# Shaping a minibinder against a YbaK-like protein

The target is a YbaK/aminoacyl-tRNA synthetase-associated domain-containing protein from an unclassified member of the Verrucomicrobiota, and the sequence used may be just one domain of it. The site combines strand residues with surrounding loops and helices.

Target sequence: MTCLERIEQYLKQQGVRYEVLHHARAFTAQRVAQAEHIPGKMQVKVVILRSGDQFCMAVLPAVAHVDVAAFSKVVGKPCKLATETEFKDLFPDSEIGAMPPLGSFYMLPIYADDLLEEDDQIAMQAGTHTESVRIAWDDYLRLERPTLAQISHRAYA

Starting binder, 67 residues: SNLFSEDEKDEYPLDYLSESLYEKLKRGEPLTLEELEQVRTAFVQGGAEPDSPPMKKIDEEIRKAKQ

Folding the sequences together gives this model.
Amino acid sequence: MTCLERIEQYLKQQGVRYEVLHHARAFTAQRVAQAEHIPGKMQVKVVILRSGDQFCMAVLPAVAHVDVAAFSKVVGKPCKLATETEFKDLFPDSEIGAMPPLGSFYMLPIYADDLLEEDDQIAMQAGTHTESVRIAWDDYLRLERPTLAQISHRAYA
Amino acid sequence: SNLFSEDEKDEYPLDYLSESLYEKLKRGEPLTLEELEQVRTAFVQGGAEPDSPPMKKIDEEIRKAKQ
Repeated sequence: MTCLERIEQYLKQQGVRYEVLHHARAFTAQRVAQAEHIPGKMQVKVVILRSGDQFCMAVLPAVAHVDVAAFSKVVGKPCKLATETEFKDLFPDSEIGAMPPLGSFYMLPIYADDLLEEDDQIAMQAGTHTESVRIAWDDYLRLERPTLAQISHRAYA
Repeated sequence: SNLFSEDEKDEYPLDYLSESLYEKLKRGEPLTLEELEQVRTAFVQGGAEPDSPPMKKIDEEIRKAKQ
């Protein structure tokens, strides 16, 4: 079962409306948004951080950069980006850099950037660099129940 | 000087860098070995392949920093 097939099965079982987006191969989240012809603020990216032996999923807009100090404050412990050798086996159904923001699939806690609340919908990568899924933000919140916080740098502070 | 040229910035997964590293690169500040390894980690999370141009470049800079 591919990651996209798993996502579709999950969303159908939960009664969530979704759209599958097929696009040209792209490697940065902002380039994925361009290939999909959507605003970069609607495209989500996943950054894996760790604190000690525990891994966390940081979910933020493609146009933003993770603020590791702010993230660590929210978690309550020092955090750093997980290396490939640390996290590669956590996502057996996804190409690296194309992981969906679905902590329930991988038993990972999710910290989502509160800038995402400005969006009616979000687009998430679905396991490959050519496939994404778009759903309502409110459906994502209900299904995945992330911790909402400021985890990206705010240029206006 | 900048570690990556303007043309390379469009091809590389720089949006996976933490804010602090991204700002250092924009300012052209030299990076320590530890910071270079953090750049490499971000590139991997963004999906860069081991033999891709960004990975070759960052691995060469890491080798230089170890000398």

All structures here are computed, and each change in binding reflects how a structure prediction model rates the variant's interface, with nothing measured. Every variant is made from the current lead, the best design so far, and compared with it.

## Helix 3 and the central loop

What does Q45->M do in the binder's helix 3? Predicted affinity rises, and the variant becomes the current lead. The glutamine hydrogen-bonds to the backbone of the target's I48 and A82 and packs against I48 and F87. Methionine gives up those bonds and lies against F87 and G97, a surface that plausibly suits a flexible, nonpolar side chain.

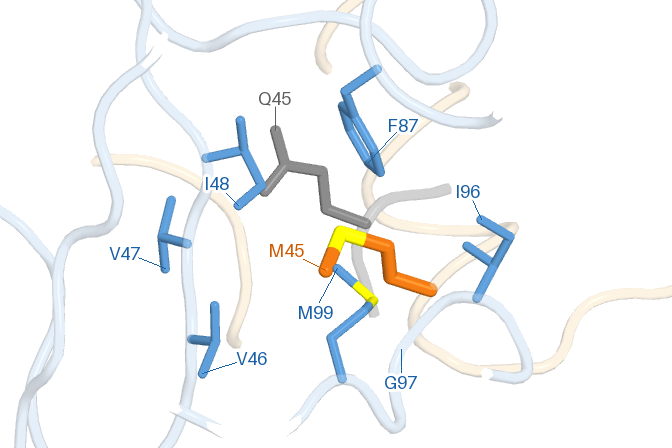
Q45->M near the target's I48, F87 and G97, with the old side chain gray, the new one orange and target residues blue. Here and below, any dashes link polar atoms that lie close in one sampled model; only those that persist from model to model count as bonds in the text.

How does L14->Q fare in the central loop, between helices 1 and 2? Predicted binding is reduced. Leucine only grazes the target's H65, whereas glutamine packs against it and forms a hydrogen bond. The binder's D15 also gains a salt bridge to the target's K45. However, the binder's P13 and Y16 leave the target's T28, and its D10 loses a backbone bond to R31. These losses may outweigh the gains.

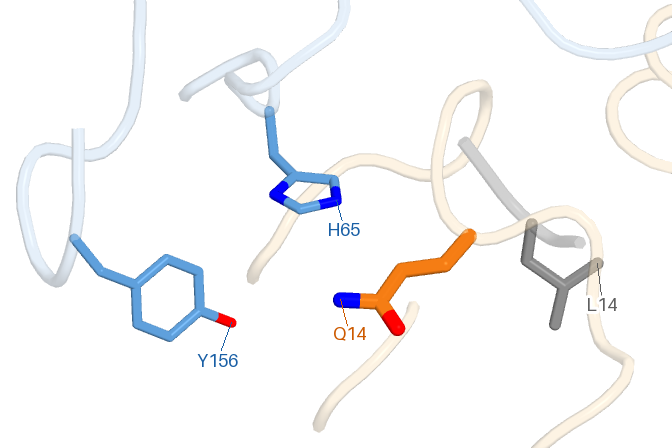
L14->Q beside the target's H65 and Y156.

What follows from L17->N/V44->P, in the loop and helix 3? Predicted affinity falls sharply, and the model cannot place the binder reliably. In the current lead, L17 bonds through its backbone to the target's H65, and V44 rests on the target's E84 and I96. Proline tends to disrupt helices and asparagine removes a hydrophobic side chain, so either could be responsible.

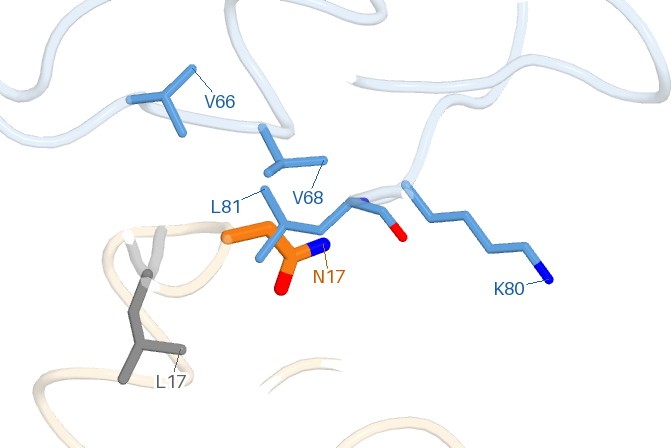
L17->N, overlaid on the earlier pose, near the target's V66, V68 and L81.

## Facing the target's L81 to F87

What happens with T41->K in helix 3? The calculation strongly disfavors it and finds no dependable binding arrangement. Threonine packs against the target's T83, E84 and F87 and hydrogen-bonds to the backbone of E84. Lysine might seem a natural partner for that glutamate, but its long, charged side chain may fit poorly so close to the backbone.

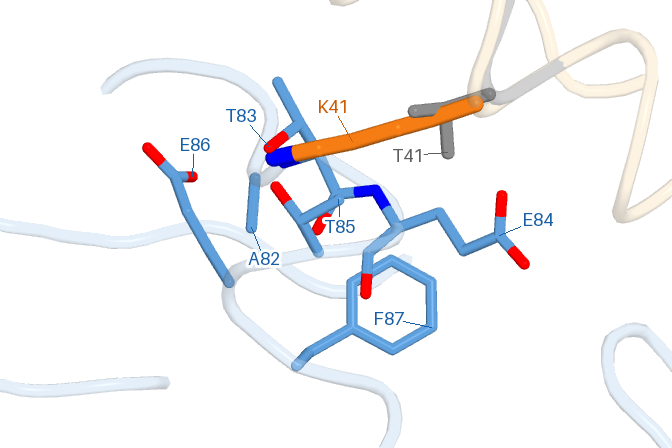
T41->K, overlaid on the earlier pose, near the target's T83, E84 and F87.

How does the loop and helix 3 pair S18->F/R40->H compare? It is predicted to impair binding severely, leaving the binder's position uncertain. In the current lead, the small S18 sits against the target's V68 and L81, and R40 forms a salt bridge with the target's E84. Phenylalanine could crowd the first spot, while the shorter, mostly neutral histidine is unlikely to keep the salt bridge. This variant cannot separate the two effects.

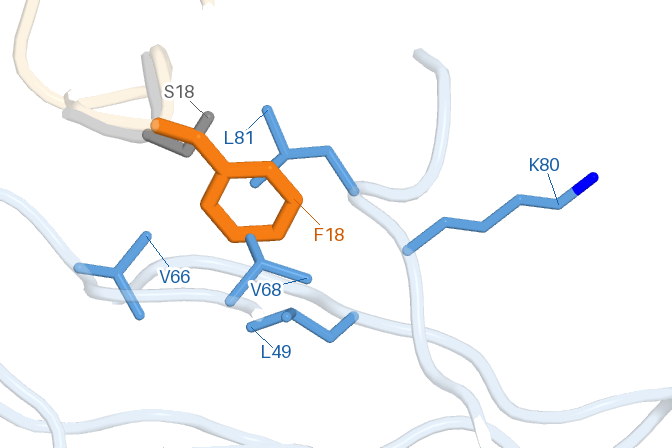
S18->F, overlaid on the earlier pose, near the target's V66, V68 and L81.

What about S18->N at the same loop position? Predicted binding is essentially unchanged, so the current lead keeps serine. Asparagine still touches the target's V68 and L81 and also reaches V66. Elsewhere, the binder's M45 picks up the target's M99, while contacts with the target's T28, Q30 and R31 are lost. The changes appear to cancel.

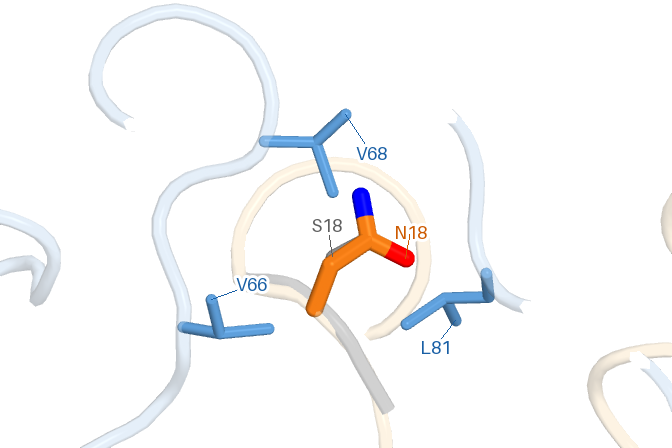
S18->N among the target's V66, V68 and L81.

Where does T41->N leave the design? Predicted affinity decreases greatly, and no trustworthy pose emerges. Asparagine is neutral and close to threonine in size, so charge and length cannot explain every result here. Its shape may prevent it from reproducing threonine's packing and its bond to the backbone of the target's E84.

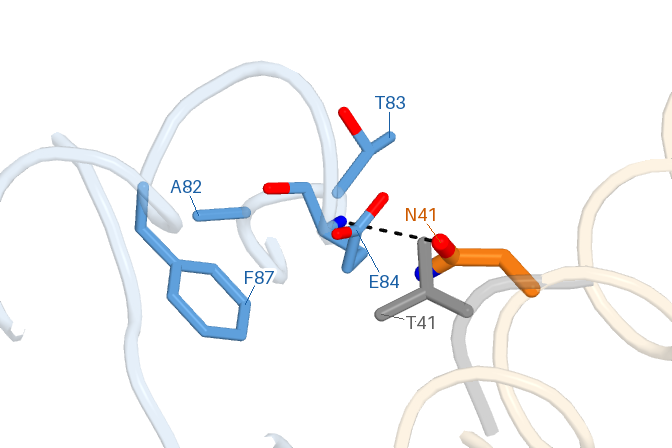
T41->N near the target's A82, T83, E84 and F87.

What is the effect of S18->L in the loop? Predicted binding is greatly reduced, with no convincing placement of the binder. The target's V68 and L81 look like good company for leucine, yet the similarly sized asparagine is the one tolerated. This loop position may need a compact polar residue, although the contacts do not establish why.

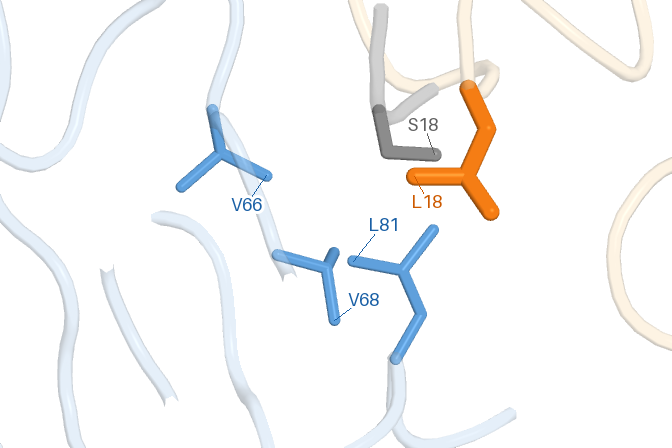
S18->L near the target's V66, V68 and L81.

What comes of E11->Q/T41->Q, in helices 1 and 3? The pair is predicted to improve binding and becomes the current lead. E11 has a backbone bond to the target's R31, whereas Q11 only brushes F27, T28 and R31. Q41 keeps threonine's packing on the target's T83 and its bond to the E84 backbone, perhaps because glutamine offers more reach than asparagine without lysine's charge.

The loop's contacts shift too. The binder's P13 moves from the target's T28 to F27, D15 trades Q30 for the backbone of A29, and Y16 leaves T28 and gains a hydrogen bond to Q125. Neither replacement can be credited alone.

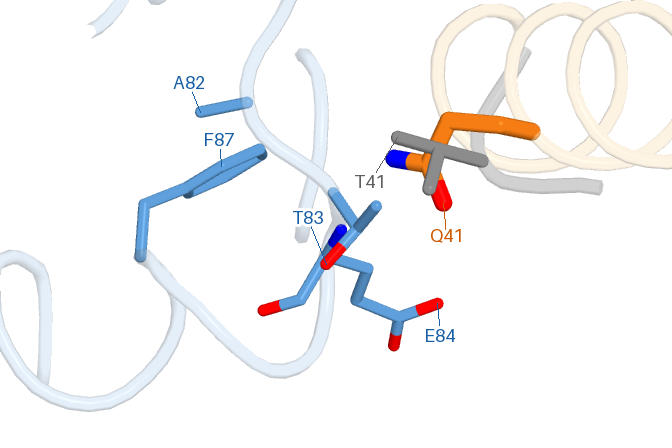
T41->Q beside the target's A82, T83, E84 and F87.

## Helix 2 near the target's H65

What does Y22->F do in helix 2? Predicted affinity drops steeply, and the modelled pose becomes unreliable. Tyrosine packs against the target's H65, and phenylalanine differs only by lacking the hydroxyl. That group seems to matter, but the interface contacts do not show how.

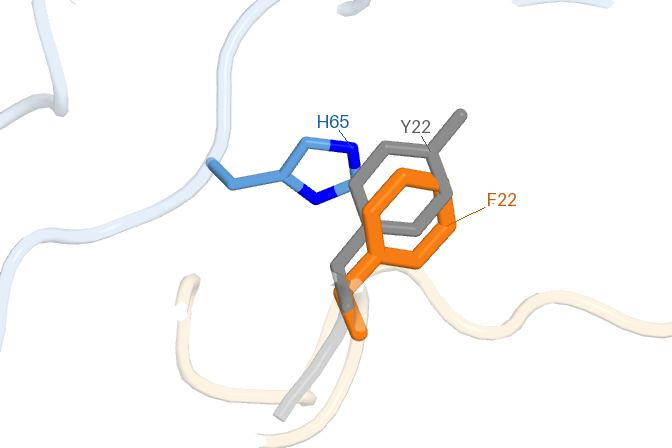
Y22->F next to the target's H65.

How does the calculation treat E19->Y, also in helix 2? The variant is heavily disfavored and cannot be docked with confidence. E19 packs against the target's H65 and H153 and makes a backbone-to-backbone hydrogen bond with V66. A bulky ring in place of the flexible acidic side chain may push those backbones apart.

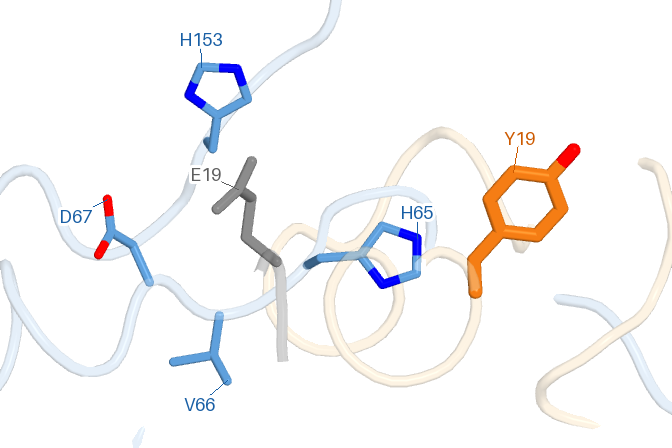
E19->Y, overlaid on the earlier pose, near the target's H65, V66 and H153.

## The central loop and the target's strands

What results from Y16->S/G46->F, in the loop and helix 3? Predicted affinity falls a long way, and the model settles on no credible complex. Y16 packs against the target's K45 and V47 and hydrogen-bonds to Q125 and the G97 backbone. G46 lies just within reach of the target's A26, F27 and H129. Serine removes a large packing surface, while phenylalanine adds bulk where there may be little room. Either could account for the result.

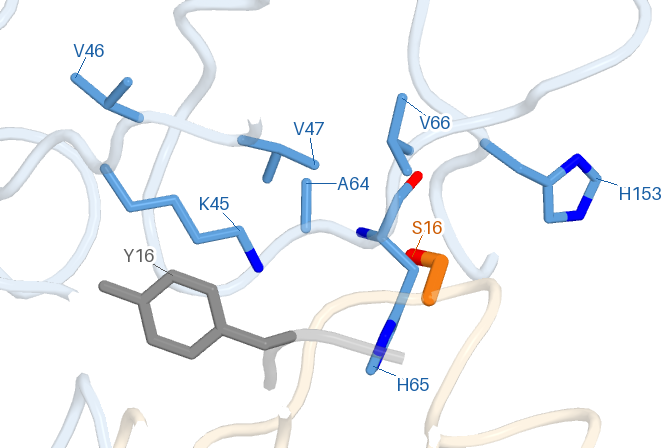
Y16->S, overlaid on the earlier pose, near the target's K45, V46 and V47.

How does L17->A/Q41->T turn out? It is predicted to impair binding badly, again without a reliable pose. At stake are L17's backbone bond to the target's H65 and Q41's contacts with T83 and E84. Threonine is compatible with the earlier leads, so suspicion falls on the loss of leucine, which may support the loop's shape. Position 17 is never changed alone, so this remains an inference.

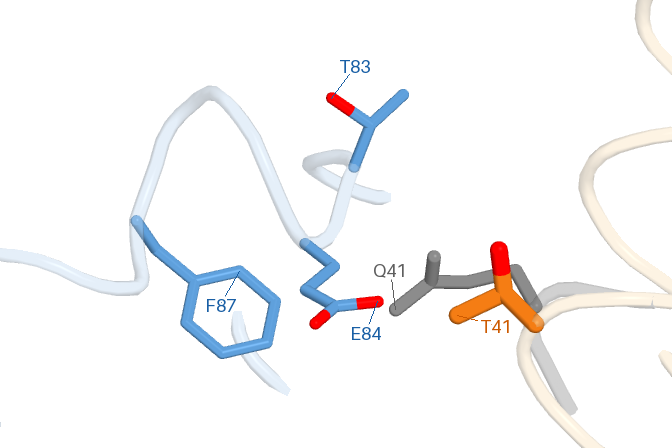
Q41->T, overlaid on the earlier pose, near the target's T83, E84 and F87.

What do the adjacent loop replacements D15->Y/Y16->W bring? Predicted binding is much reduced. Y15 keeps its backbone bonds to the target's K45 and H65 but loses aspartate's hydrogen bond to the A29 backbone. W16 packs against the target's K45, V47 and G97, without tyrosine's bonds to G97 and Q125. Both positions lose polar contacts, so this variant alone cannot assign the cause.

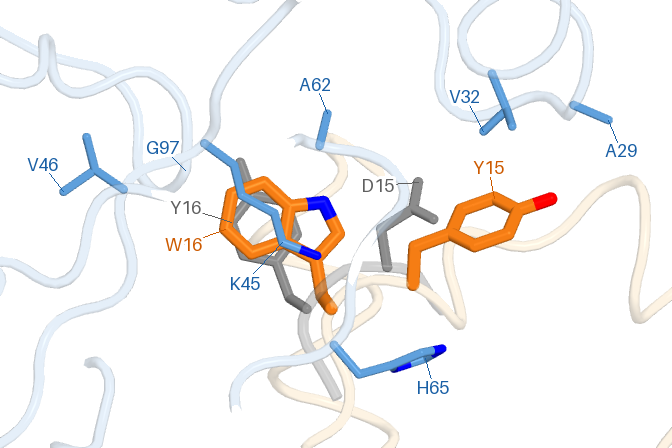
D15->Y/Y16->W near the target's A29, K45, H65 and G97.

And what does Y16->W do by itself? Predicted affinity increases, making this variant the current lead. Tryptophan again forgoes the hydrogen bonds but covers the target's K45, V46, V47 and G97. Its broader ring probably repays the loss through packing. The comparison also points to D15->Y as the damaging replacement in the previous pair.

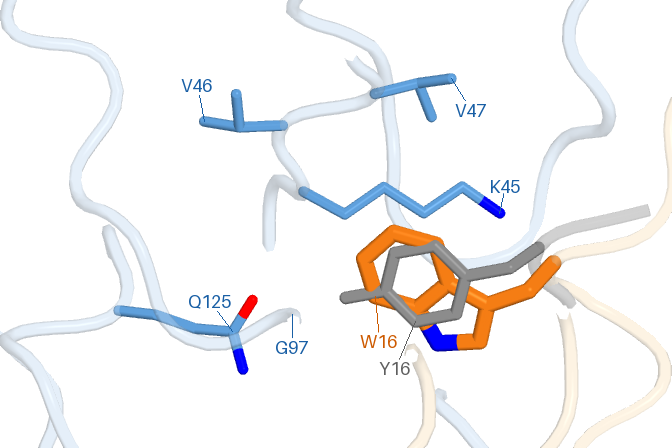
Y16->W with the target's K45, V46, V47, G97 and Q125.

## The loop after helix 3, and helix 2 again

What is the result of E49->D in the loop after helix 3? Predicted affinity stays about level, and the current lead stands. Glutamate makes only a glancing contact with the target's R25, and the shorter aspartate has no lasting contact, so little seems to depend on it.

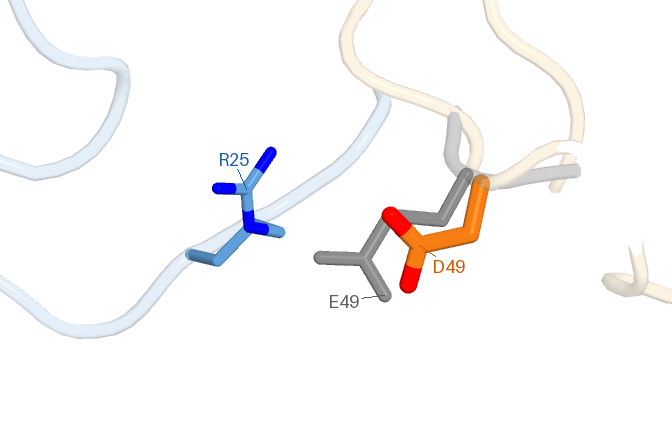
E49->D near the target's R25.

How does R27->K in helix 2 compare? Predicted binding is practically unchanged, and the replacement is not kept. Neither side chain engages the target steadily, and both carry a positive charge.

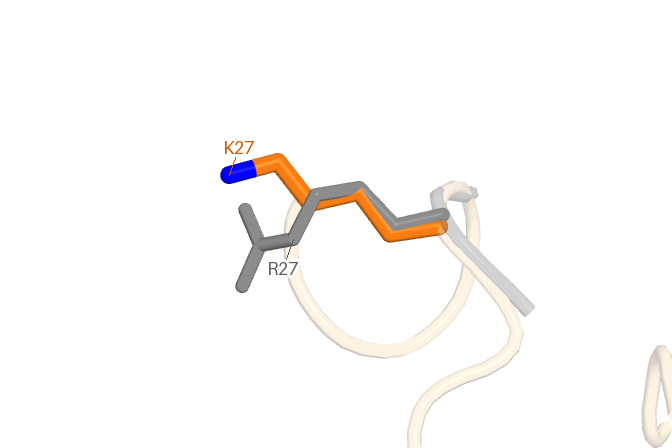
R27->K, with no target residue close enough to be drawn.

## What this target wants from a binder

The best design overall carries E11->Q/Y16->W/T41->Q/Q45->M. Its modelled interface is confident, and its predicted binding is far better than that of the starting design.

Final sequence: SNLFSEDEKDQYPLDWLSESLYEKLKRGEPLTLEELEQVRQAFVMGGAEPDSPPMKKIDEEIRKAKQ

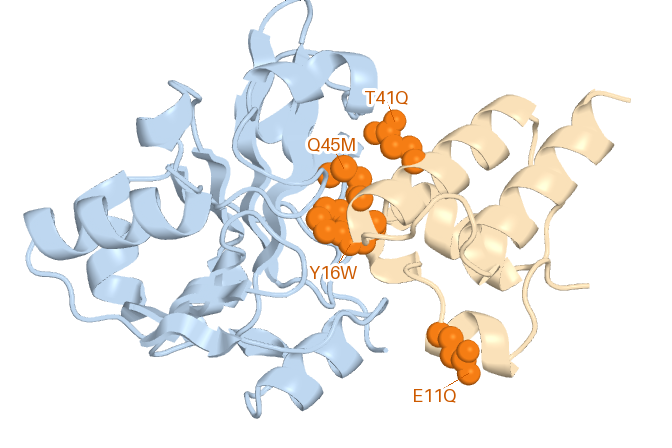
The whole final complex, with the target pale blue, the binder pale orange and side chains that differ from the start as orange spheres.

The predictions favor a central loop held by backbone hydrogen bonds, from the binder's D15, L17 and E19 to the target's K45, H65 and V66. They favor aspartate at 15, reaching the target's A29 backbone, and a broad aromatic ring at 16, with tryptophan the best tried. Position 18 suits a small polar residue, and helix 2 does best with E19 and Y22 beside the target's H153 and H65.

On helix 3, the calculation prefers methionine at 45, against the target's F87 and G97, with V44 resting on I96. At 41 it accepts threonine or glutamine bonded to the target's E84 backbone, though glutamine's gain is seen only together with Q11. Positions 27 and 49 tolerate conservative replacements.

The predictions argue against tyrosine at 15 or 19, leucine at 18, phenylalanine at 22, lysine or asparagine at 41 and, less strongly, glutamine at 14. They also suggest keeping L17, R40, V44 and G46, although those are changed only in pairs.